Client: The target is a ribbon-helix-helix protein of the CopG family, from Bacillales: MKEQTFTSFEQYEEYLRNKMIYKAKRKGLEGEGLAEYLKKHENDAARIWKENDLQKWLEKDGYVTIAVWRDETGQRKIGRGRPKKPEGQKLKHSIHVRLDEEMFKKLNHFCQEKKVDVSEAIRILIHNL

The starting design is an 80-residue minibinder: GYHRQFLNSELIDEIEDTLDELKNLSSEISIKEIRKRFREFLKEFESEARKMGVPEDQLKKALKEARKMFKELIKKIKSQ

Modelled complex:
């Protein structure tokens, strides 16, 4: 069992959509059968997000971390690696920064506490601006 | 603080995926072997859920539901 981190509802919605595609394929659904299955489940993300008050956590922390057994492709996550990004959220820009010692210590503490790498930590912090 | 969300939908999804796998094997292996694999799954599922910190009341309910769903699967296999 692993963790997957979402920085938006749209990321979570894409995660569930991909999961429904995986489940549909496992059931042998294609064409109209696949479309019917996806339509049946199109509101699951919104319902789950509301029922579990995940918007509250997103607004408070800038992210939501969910325990998962499998990713959206049906593969089990092994170890505590960096969560896979949903398709369509490719990172196009990089930055290079220098930090003083106090900034560096604070950033490292945040990374250890949140169990994220520096890149994801910076993205979370930017979200909270 | 660090907040990990334990969604019932994720617990149920893993159970359903496992039961689907067992159903697909039902034409190839005996019911006795299916029961053995299900018991092994529950031990692993429970161990991993506890390691992750799933609340005990939530885990207990998921295990009860898993056993209910498995009984239904066995009834379907026997009626074929």
């Amino acid at each position: 069992m692993k963790e997957q981190t979402f920085t938006s509802f749209e990321q979570y919605e894409e995660y569930l959509r991909n999961k429904m595609i995986y489940k549909a394929k496992r059931k042998g659904l294609e064409g109209e059968g696949l479309a019917e299955y996806l339509k049946k489940h199109e509101n699951d993300a919104a319902r789950i997000w509301k029922e579990n008050d995940l918007q509250k956590w997103l607004e408070k922390d800038g992210y939501v971390t969910i325990a998962v057994w499998r990713d959206e492709t049906g593969q089990r996550k092994i170890g505590r690696g960096r969560p896979k990004k949903p398709e369509g959220q490719k990172l196009k820009h990089s930055i290079h920064v220098r930090l003083d010692e106090e900034m560096f210590k604070k950033l490292n503490h945040f990374c250890q506490e949140k169990k994220v790498d520096v890149s994801e930590a910076i993205r979370i912090l930017i979200h909270n601006l | 603080g660090y907040h990990r969300q334990f969604l019932n939908s994720e617990l149920i999804d893993e159970i359903e995926d496992t039961l689907d796998e067992l159903k697909n094997l039902s034409s190839e292996i005996s019911i006795k072997e299916i029961r053995k694999r299900f018991r092994e799954f529950l031990k692993e599922f429970e161990s991993e859920a506890r390691k992750m910190g799933v609340p005990e009341d939530q885990l207990k309910k998921a295990l009860k539901e898993a056993r209910k769903m498995f009984k239904e699967l066995i009834k379907k296999i026997k009626s074929q």

Where do they meet?

Consultant: The binder's opening loop pairs backbone to backbone with the target's strand at T65 and A67, beside I48, L54, W57 and I66. Its acidic first helix faces the target's K19, K23, R26, K27, R70 and R76, while its second helix reaches W69 and M1. All structures here are computed, and every effect on binding comes from a calculation, not an experiment.

Client: What does Q5T/F45L do to the binder?

Consultant: It is predicted to be harmless, but no improvement. T5 keeps the backbone hydrogen bonds to the target's T65 and A67 while giving up glutamine's packing on L54, T65 and I66. L45 still touches target W69 and adds I78. The starting design remains the parent sequence.

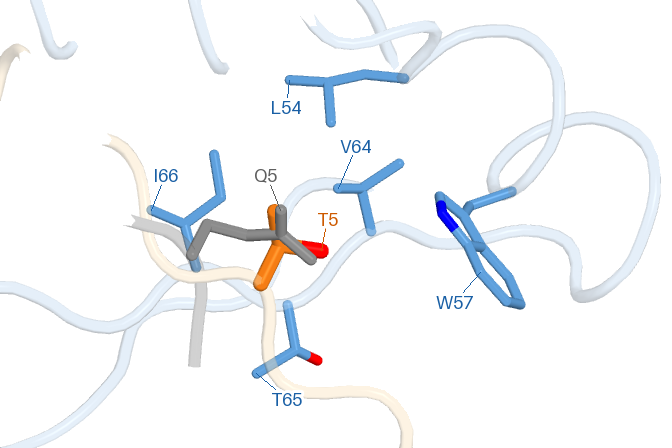
Q5T near target L54, T65 and I66, with the old side chain gray, the new one orange and target residues blue. These views use one predicted model apiece and draw its polar contacts as dashes; the text counts only contacts that most of the models share.

Client: And Y2E/L11K?

Consultant: Predicted affinity decreases. Y2's packing on target K114 gives way to a faint contact with Y63, and K11 only grazes the target's W69, where leucine packs. A flexible, charged lysine may cover that ring poorly, though either mutation could be responsible.

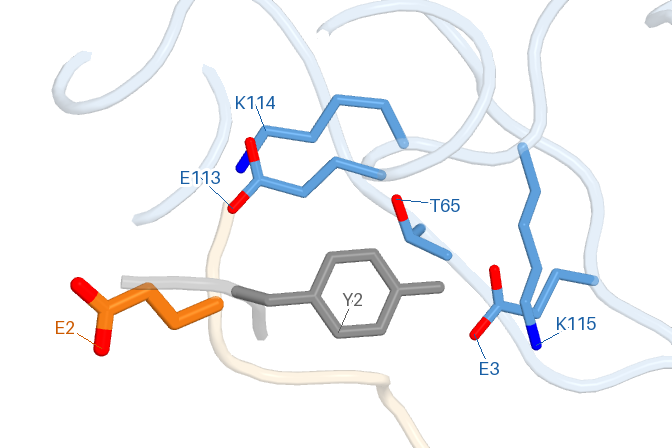
Y2E with target E3, T65 and K114.

Client: How about T18W/M52I?

Consultant: The modelled interaction gets weaker. W18 reaches target P83, whereas threonine just brushes R76. I52 keeps target M1 and adds W69, but loses K2 and E3. The contacts don't reveal which change is costly.

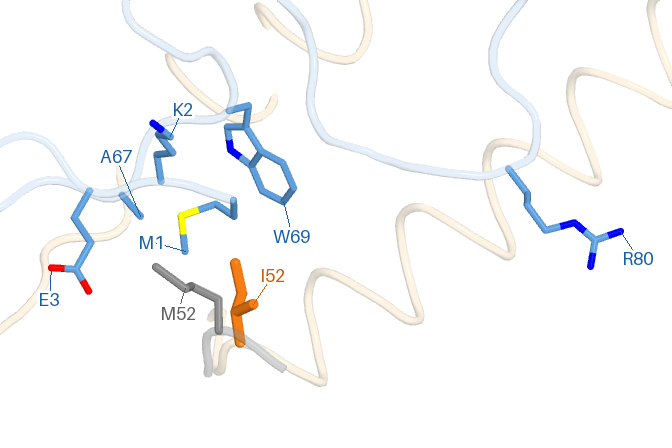
M52I among target M1, K2, E3 and W69.

Client: What happens with L11H/F45L?

Consultant: This mutant is more likely to bind, by the model, and becomes the parent sequence. H11 retains leucine's packing on target W69, adds a hydrogen bond to it and reaches M1. L45, like phenylalanine, rests on W69, and binder E10 gains a hydrogen bond to that residue's backbone. Histidine's ability to both pack and hydrogen-bond is a plausible reason, but it is not tested alone.

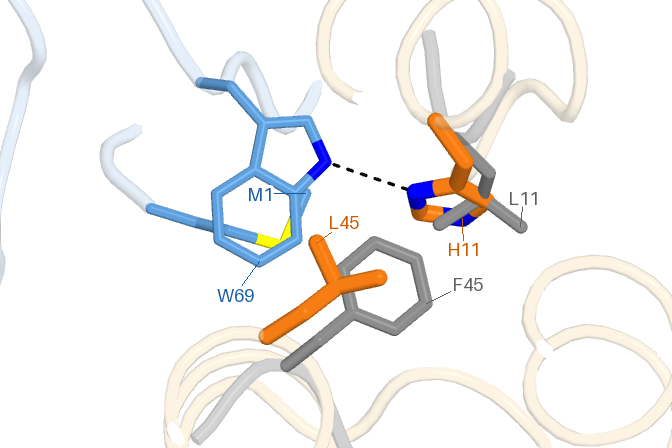
L11H and F45L beside target M1 and W69.

Client: From there, Q5S/D13K?

Consultant: Predicted affinity decreases sharply, and the model cannot place the binder with confidence. In the parent sequence, Q5 packs on target L54, W57 and I66, while D13 forms a salt bridge with K19. Serine offers less packing surface, and lysine would face like charges, so both are suspects.

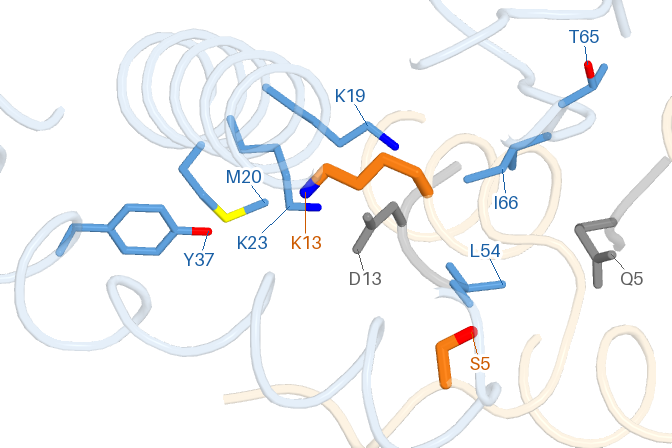
D13K and Q5S, laid onto the earlier pose, near target K19, K23, L54 and I66.

Client: What about L7E/E21R?

Consultant: It is predicted to be very harmful, and no reliable pose emerges. L7 normally lies against target N52, L54 and I66, a largely nonpolar patch that probably disfavors a carboxylate. E21R also puts a positive charge opposite its former salt-bridge partner, target R26.

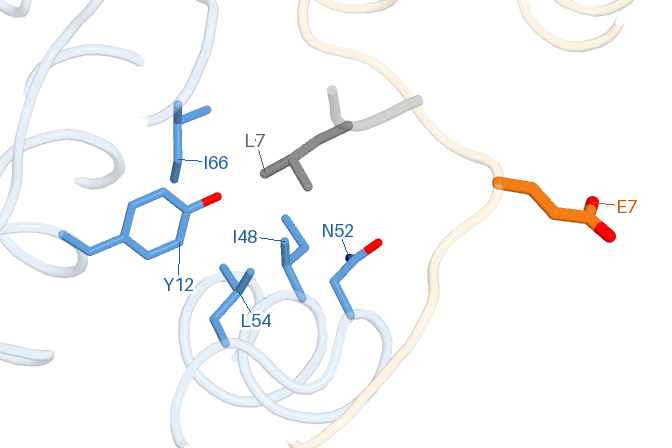
L7E, laid onto the earlier pose, among target N52, L54 and I66.

Client: Does R4A/E44N matter?

Consultant: Predicted affinity hardly moves, so the parent sequence stays. A4 still touches target E3, without arginine's salt bridge or its packing on A67. N44 loses what is only a marginal contact with target I78. That salt bridge therefore seems dispensable.

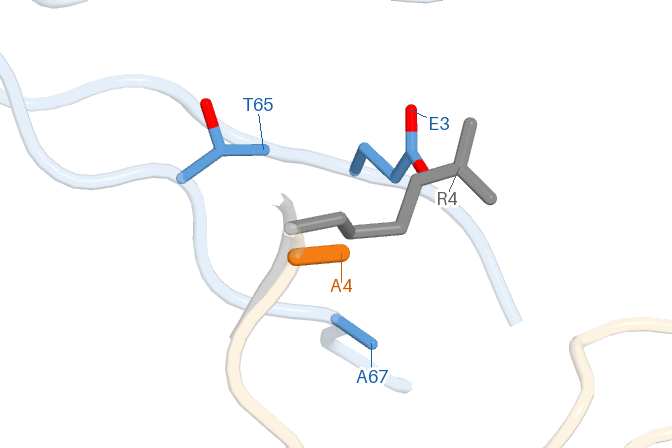
R4A beside target E3, T65 and A67.

Client: And E16A/D17E?

Consultant: The modelled interaction gets much weaker. A16 loses the salt bridge to target K23, while E17 keeps aspartate's bridges to K23 and R70. The binder shifts, breaking E10's contacts with target V68 and W69, and H11's with M1. The missing charge or the longer side chain might cause that shift.

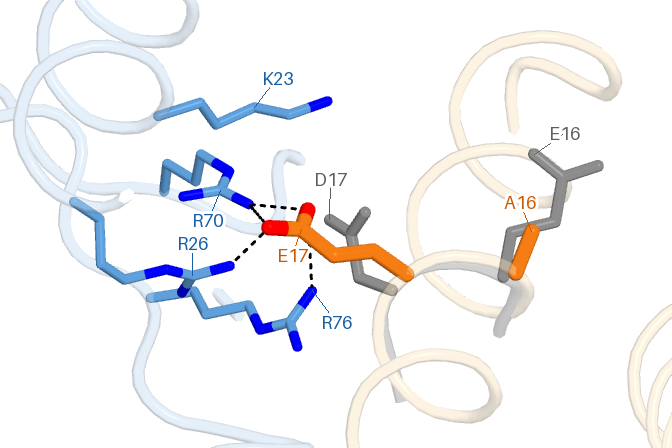
D17E and E16A near target K23, R26 and R70, with the old binder laid onto the new pose.

Client: What comes of D17N/N24M?

Consultant: The modelled interaction is about as strong as before, and neither mutation is kept. N17 replaces salt bridges to target K23 and R70 with packing on both and a hydrogen bond to K23. M24 packs on target R26 instead of hydrogen-bonding to its backbone. Position 17 can apparently go uncharged here, perhaps because binder D13 picks up a bridge to K23.

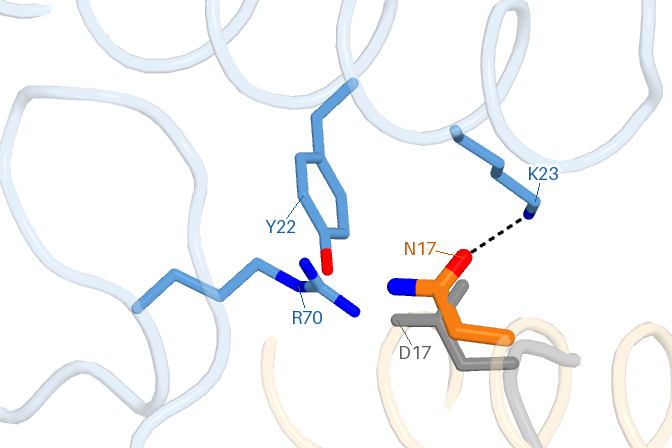
D17N with target Y22, K23 and R70.

Client: How does Y2R/E10F fare?

Consultant: It is far less likely to bind, by the model. E10 hydrogen-bonds to target Y15 and the W69 backbone, bridges to K19 and packs on Y15 and V68. F10 merely packs on W69, and the pose shifts. Losing that polar network is a likely cause, although R2 also gives up tyrosine's contacts with target E3 and T65.

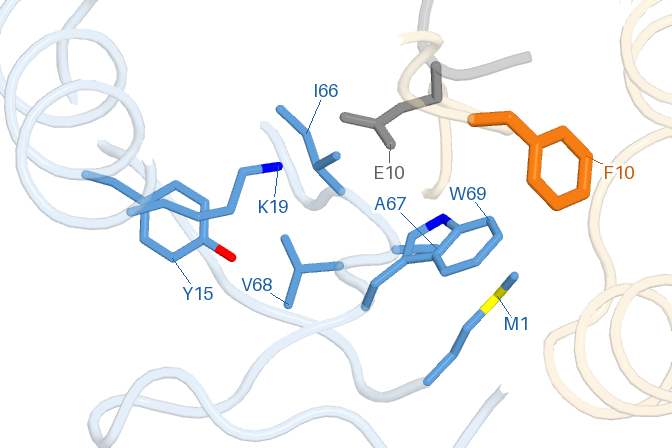
E10F among target Y15, K19, V68 and W69.

Client: And E10S/D13M?

Consultant: Predicted affinity decreases steeply, leaving the binder's placement uncertain. Both original acids form salt bridges with target K19, which neither replacement can do. Serine is probably also too short for E10's other contacts.

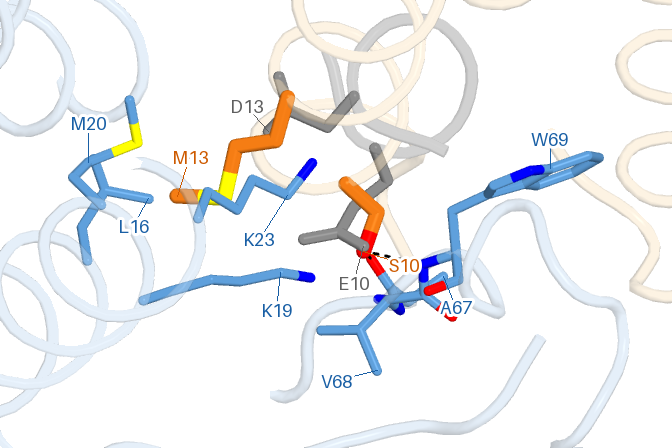
D13M and E10S, laid onto the earlier pose, near target K19, K23 and W69.

Client: What of F41Y/M52Y?

Consultant: The pair is predicted to be neutral and is not carried forward. Y41 skims target R76, where phenylalanine has no lasting contact. Y52 keeps target M1 but drops K2, E3 and A67, so those methionine contacts look optional.

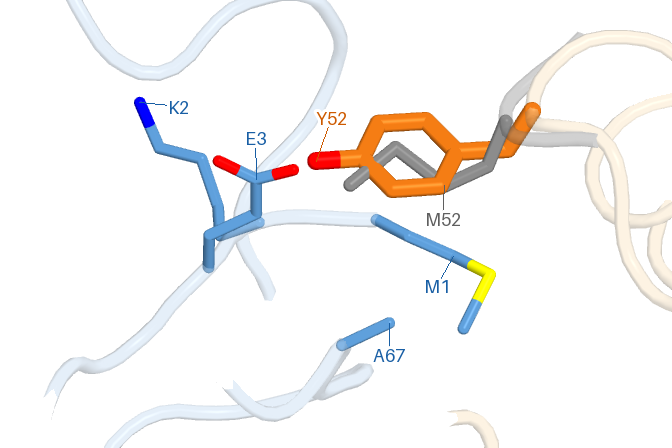
M52Y beside target M1, K2, E3 and A67.

Client: What does F6H/N8F do?

Consultant: It is predicted to be helpful, giving a new parent sequence. The local contacts don't explain why: H6 touches target A67 less than phenylalanine does, and neither N8 nor F8 holds a target contact. The effect may be indirect, since binder L7 gains target Y12, T18 hydrogen-bonds to R76, and L45 reaches I78.

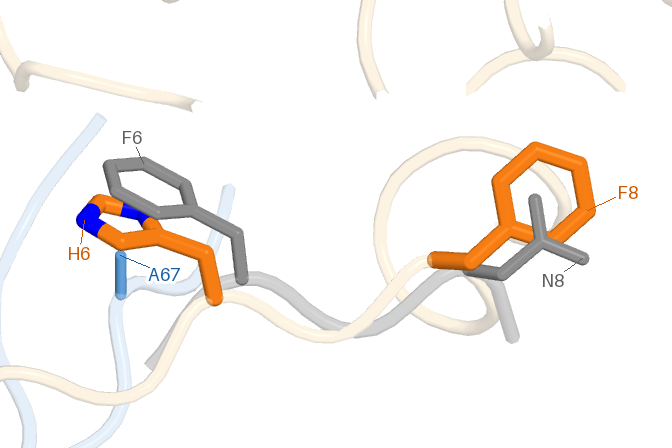
F6H and N8F with target A67.

Client: Then E10D/L45Y?

Consultant: The modelled interaction gets weaker. D10 keeps the salt bridge to target K19 but loses Y15, V68 and the W69 backbone, while Y45 packs on W69 and I78 as leucine does. Aspartate is one carbon shorter than glutamate, which suggests that position 10 needs reach as well as charge.

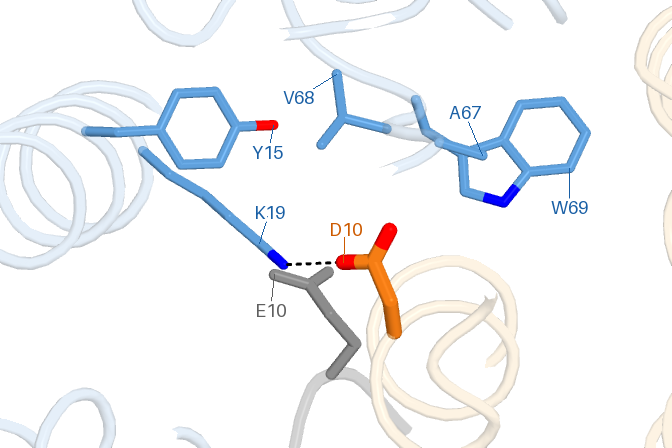
E10D among target Y15, K19, V68 and W69.

Client: How about Q5Y/H11I?

Consultant: This mutant is less likely to bind, by the model. Y5 preserves the backbone pairing and packing on target L54 and W57, trading I66 for V64. I11 still packs on target W69, but loses the hydrogen bond and the M1 contact. That fits a preference for histidine, though tyrosine's bulk could contribute.

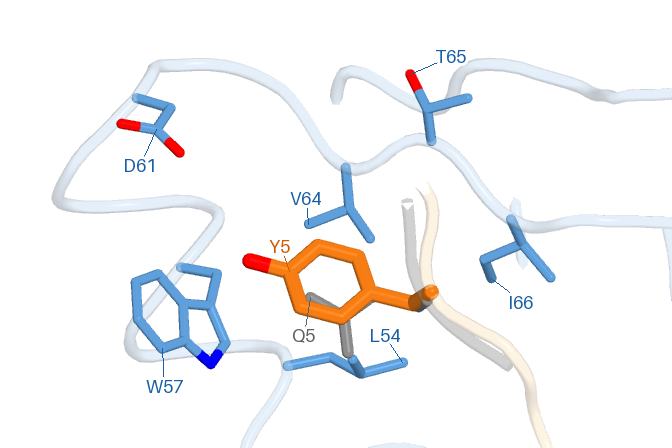
Q5Y near target L54, W57, V64 and I66.

Client: And Q5T/Q58M?

Consultant: Predicted affinity increases, and this becomes the parent sequence. T5 keeps the backbone pairing and packs on target L54 and I66, letting go of W57, which gains a hydrogen bond from binder H3. Position 58 has no steady target contact with either residue. Threonine generally suits strand geometry, but Q5T alongside F45L brings no predicted gain in the starting design, so the benefit may depend on context or on M58.

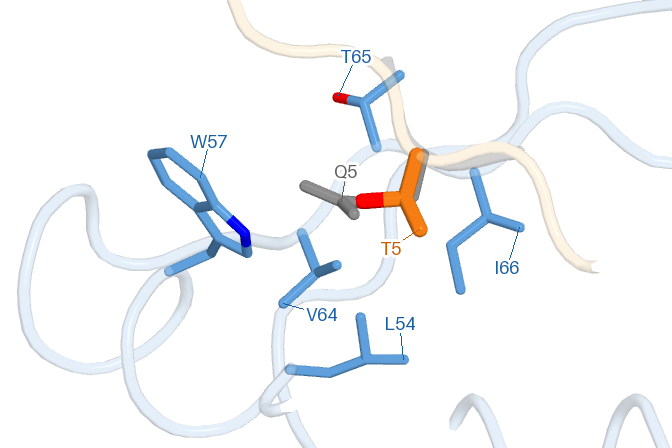
Q5T beside target L54, W57, T65 and I66.

Client: What happens with D13V/E14A?

Consultant: It is predicted to be severely harmful. V13 only packs on target K19, losing salt bridges to K19 and K23. A14 still touches target W69, but loses bridges to R70 and R76. Removing two acids from such a positively charged surface probably explains the drop.

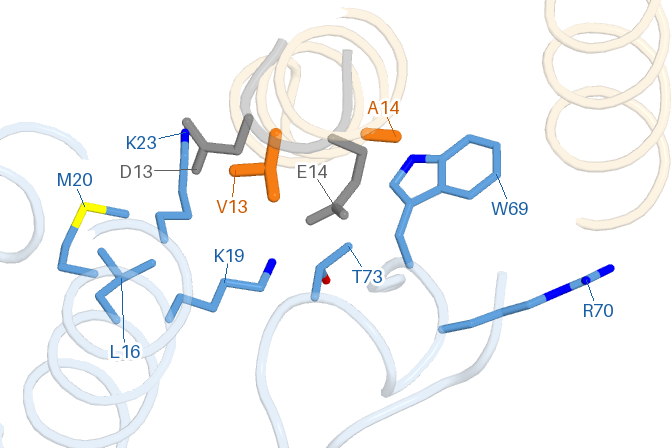
E14A and D13V near target K19, K23, W69 and R70.

Client: And E48K/M52K?

Consultant: The mutant is much less likely to bind, by the model. K48 packs on target W69 but lacks glutamate's hydrogen bond to the M1 backbone. K52 keeps target M1 and K2 and loses A67, and binder T5's packing slips too. Added positive charge near the target's amino terminus and K2 may be unfavorable.

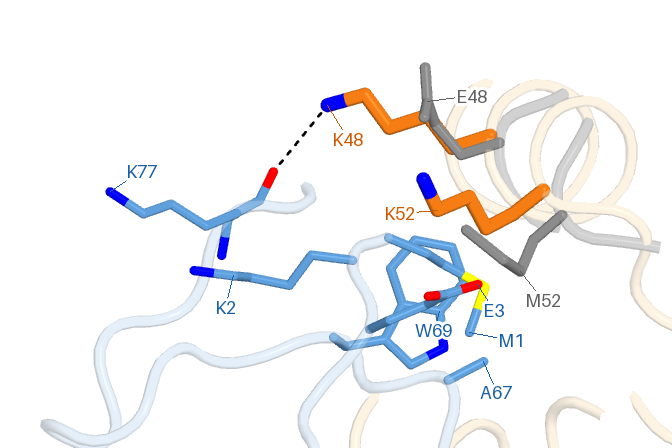
M52K and E48K near target M1, K2 and W69.

Client: What about D13W/R37A?

Consultant: Predicted affinity decreases. W13 spreads over target L16, K19, M20, K23 and I48, but forfeits aspartate's salt bridges to K19 and K23. A37 touches target P83, where arginine has no steady contact. Extra packing seemingly fails to replace the charge, though R37A's share is unknown.

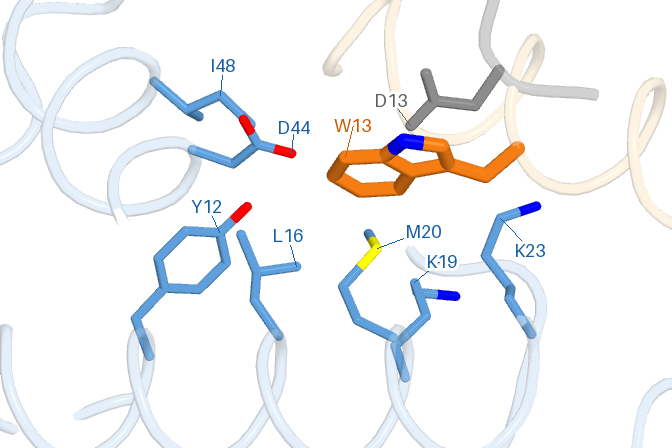
D13W among target L16, K19, M20, K23 and I48.

Client: Which design comes out best overall?

Consultant: The one carrying Q5T/F6H/N8F/L11H/F45L/Q58M. It has a confidently modelled interface and is far more likely to bind than the starting design, by the model: GYHRTHLFSEHIDEIEDTLDELKNLSSEISIKEIRKRFREFLKELESEARKMGVPEDMLKKALKEARKMFKELIKKIKSQ

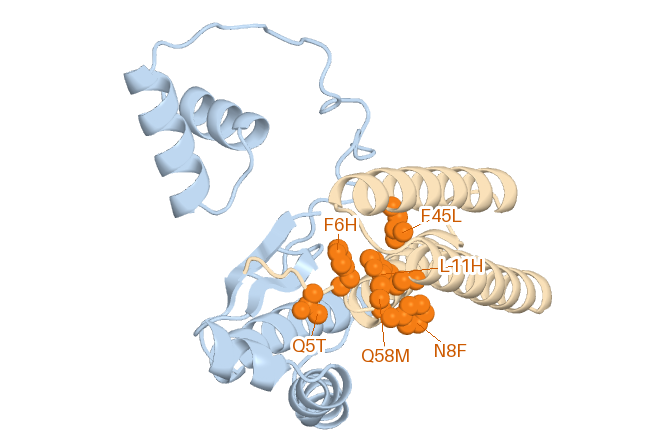
The whole final complex, with the target pale blue, the binder pale orange and side chains that differ from the start as orange spheres.

Client: So what does this target want from a binder?

Consultant: The predictions favor an acidic helix against its lysines and arginines. Binder E10 looks central, with the length and charge to join target Y15, K19, V68 and W69. D13 pairs with target K19 and K23, and E14 with R70 and R76. Every mutant replacing one of these three is predicted to bind less well, though each includes a second mutation. E16 and E21 may matter too, while position 17 tolerates asparagine.

The favored opening loop pairs its backbone with target T65 and A67, with threonine at binder position 5 and leucine at 7 against the nonpolar patch around target I66. Around target W69, the model favors a binder histidine at 11 that packs and hydrogen-bonds, supported by L45, E48 and an uncharged residue at 52.

The predictions argue against adding positive charge opposite the target's basic residues, placing an acid at 7, shortening E10, or trading the salt bridges at 13 and 14 for nonpolar contact.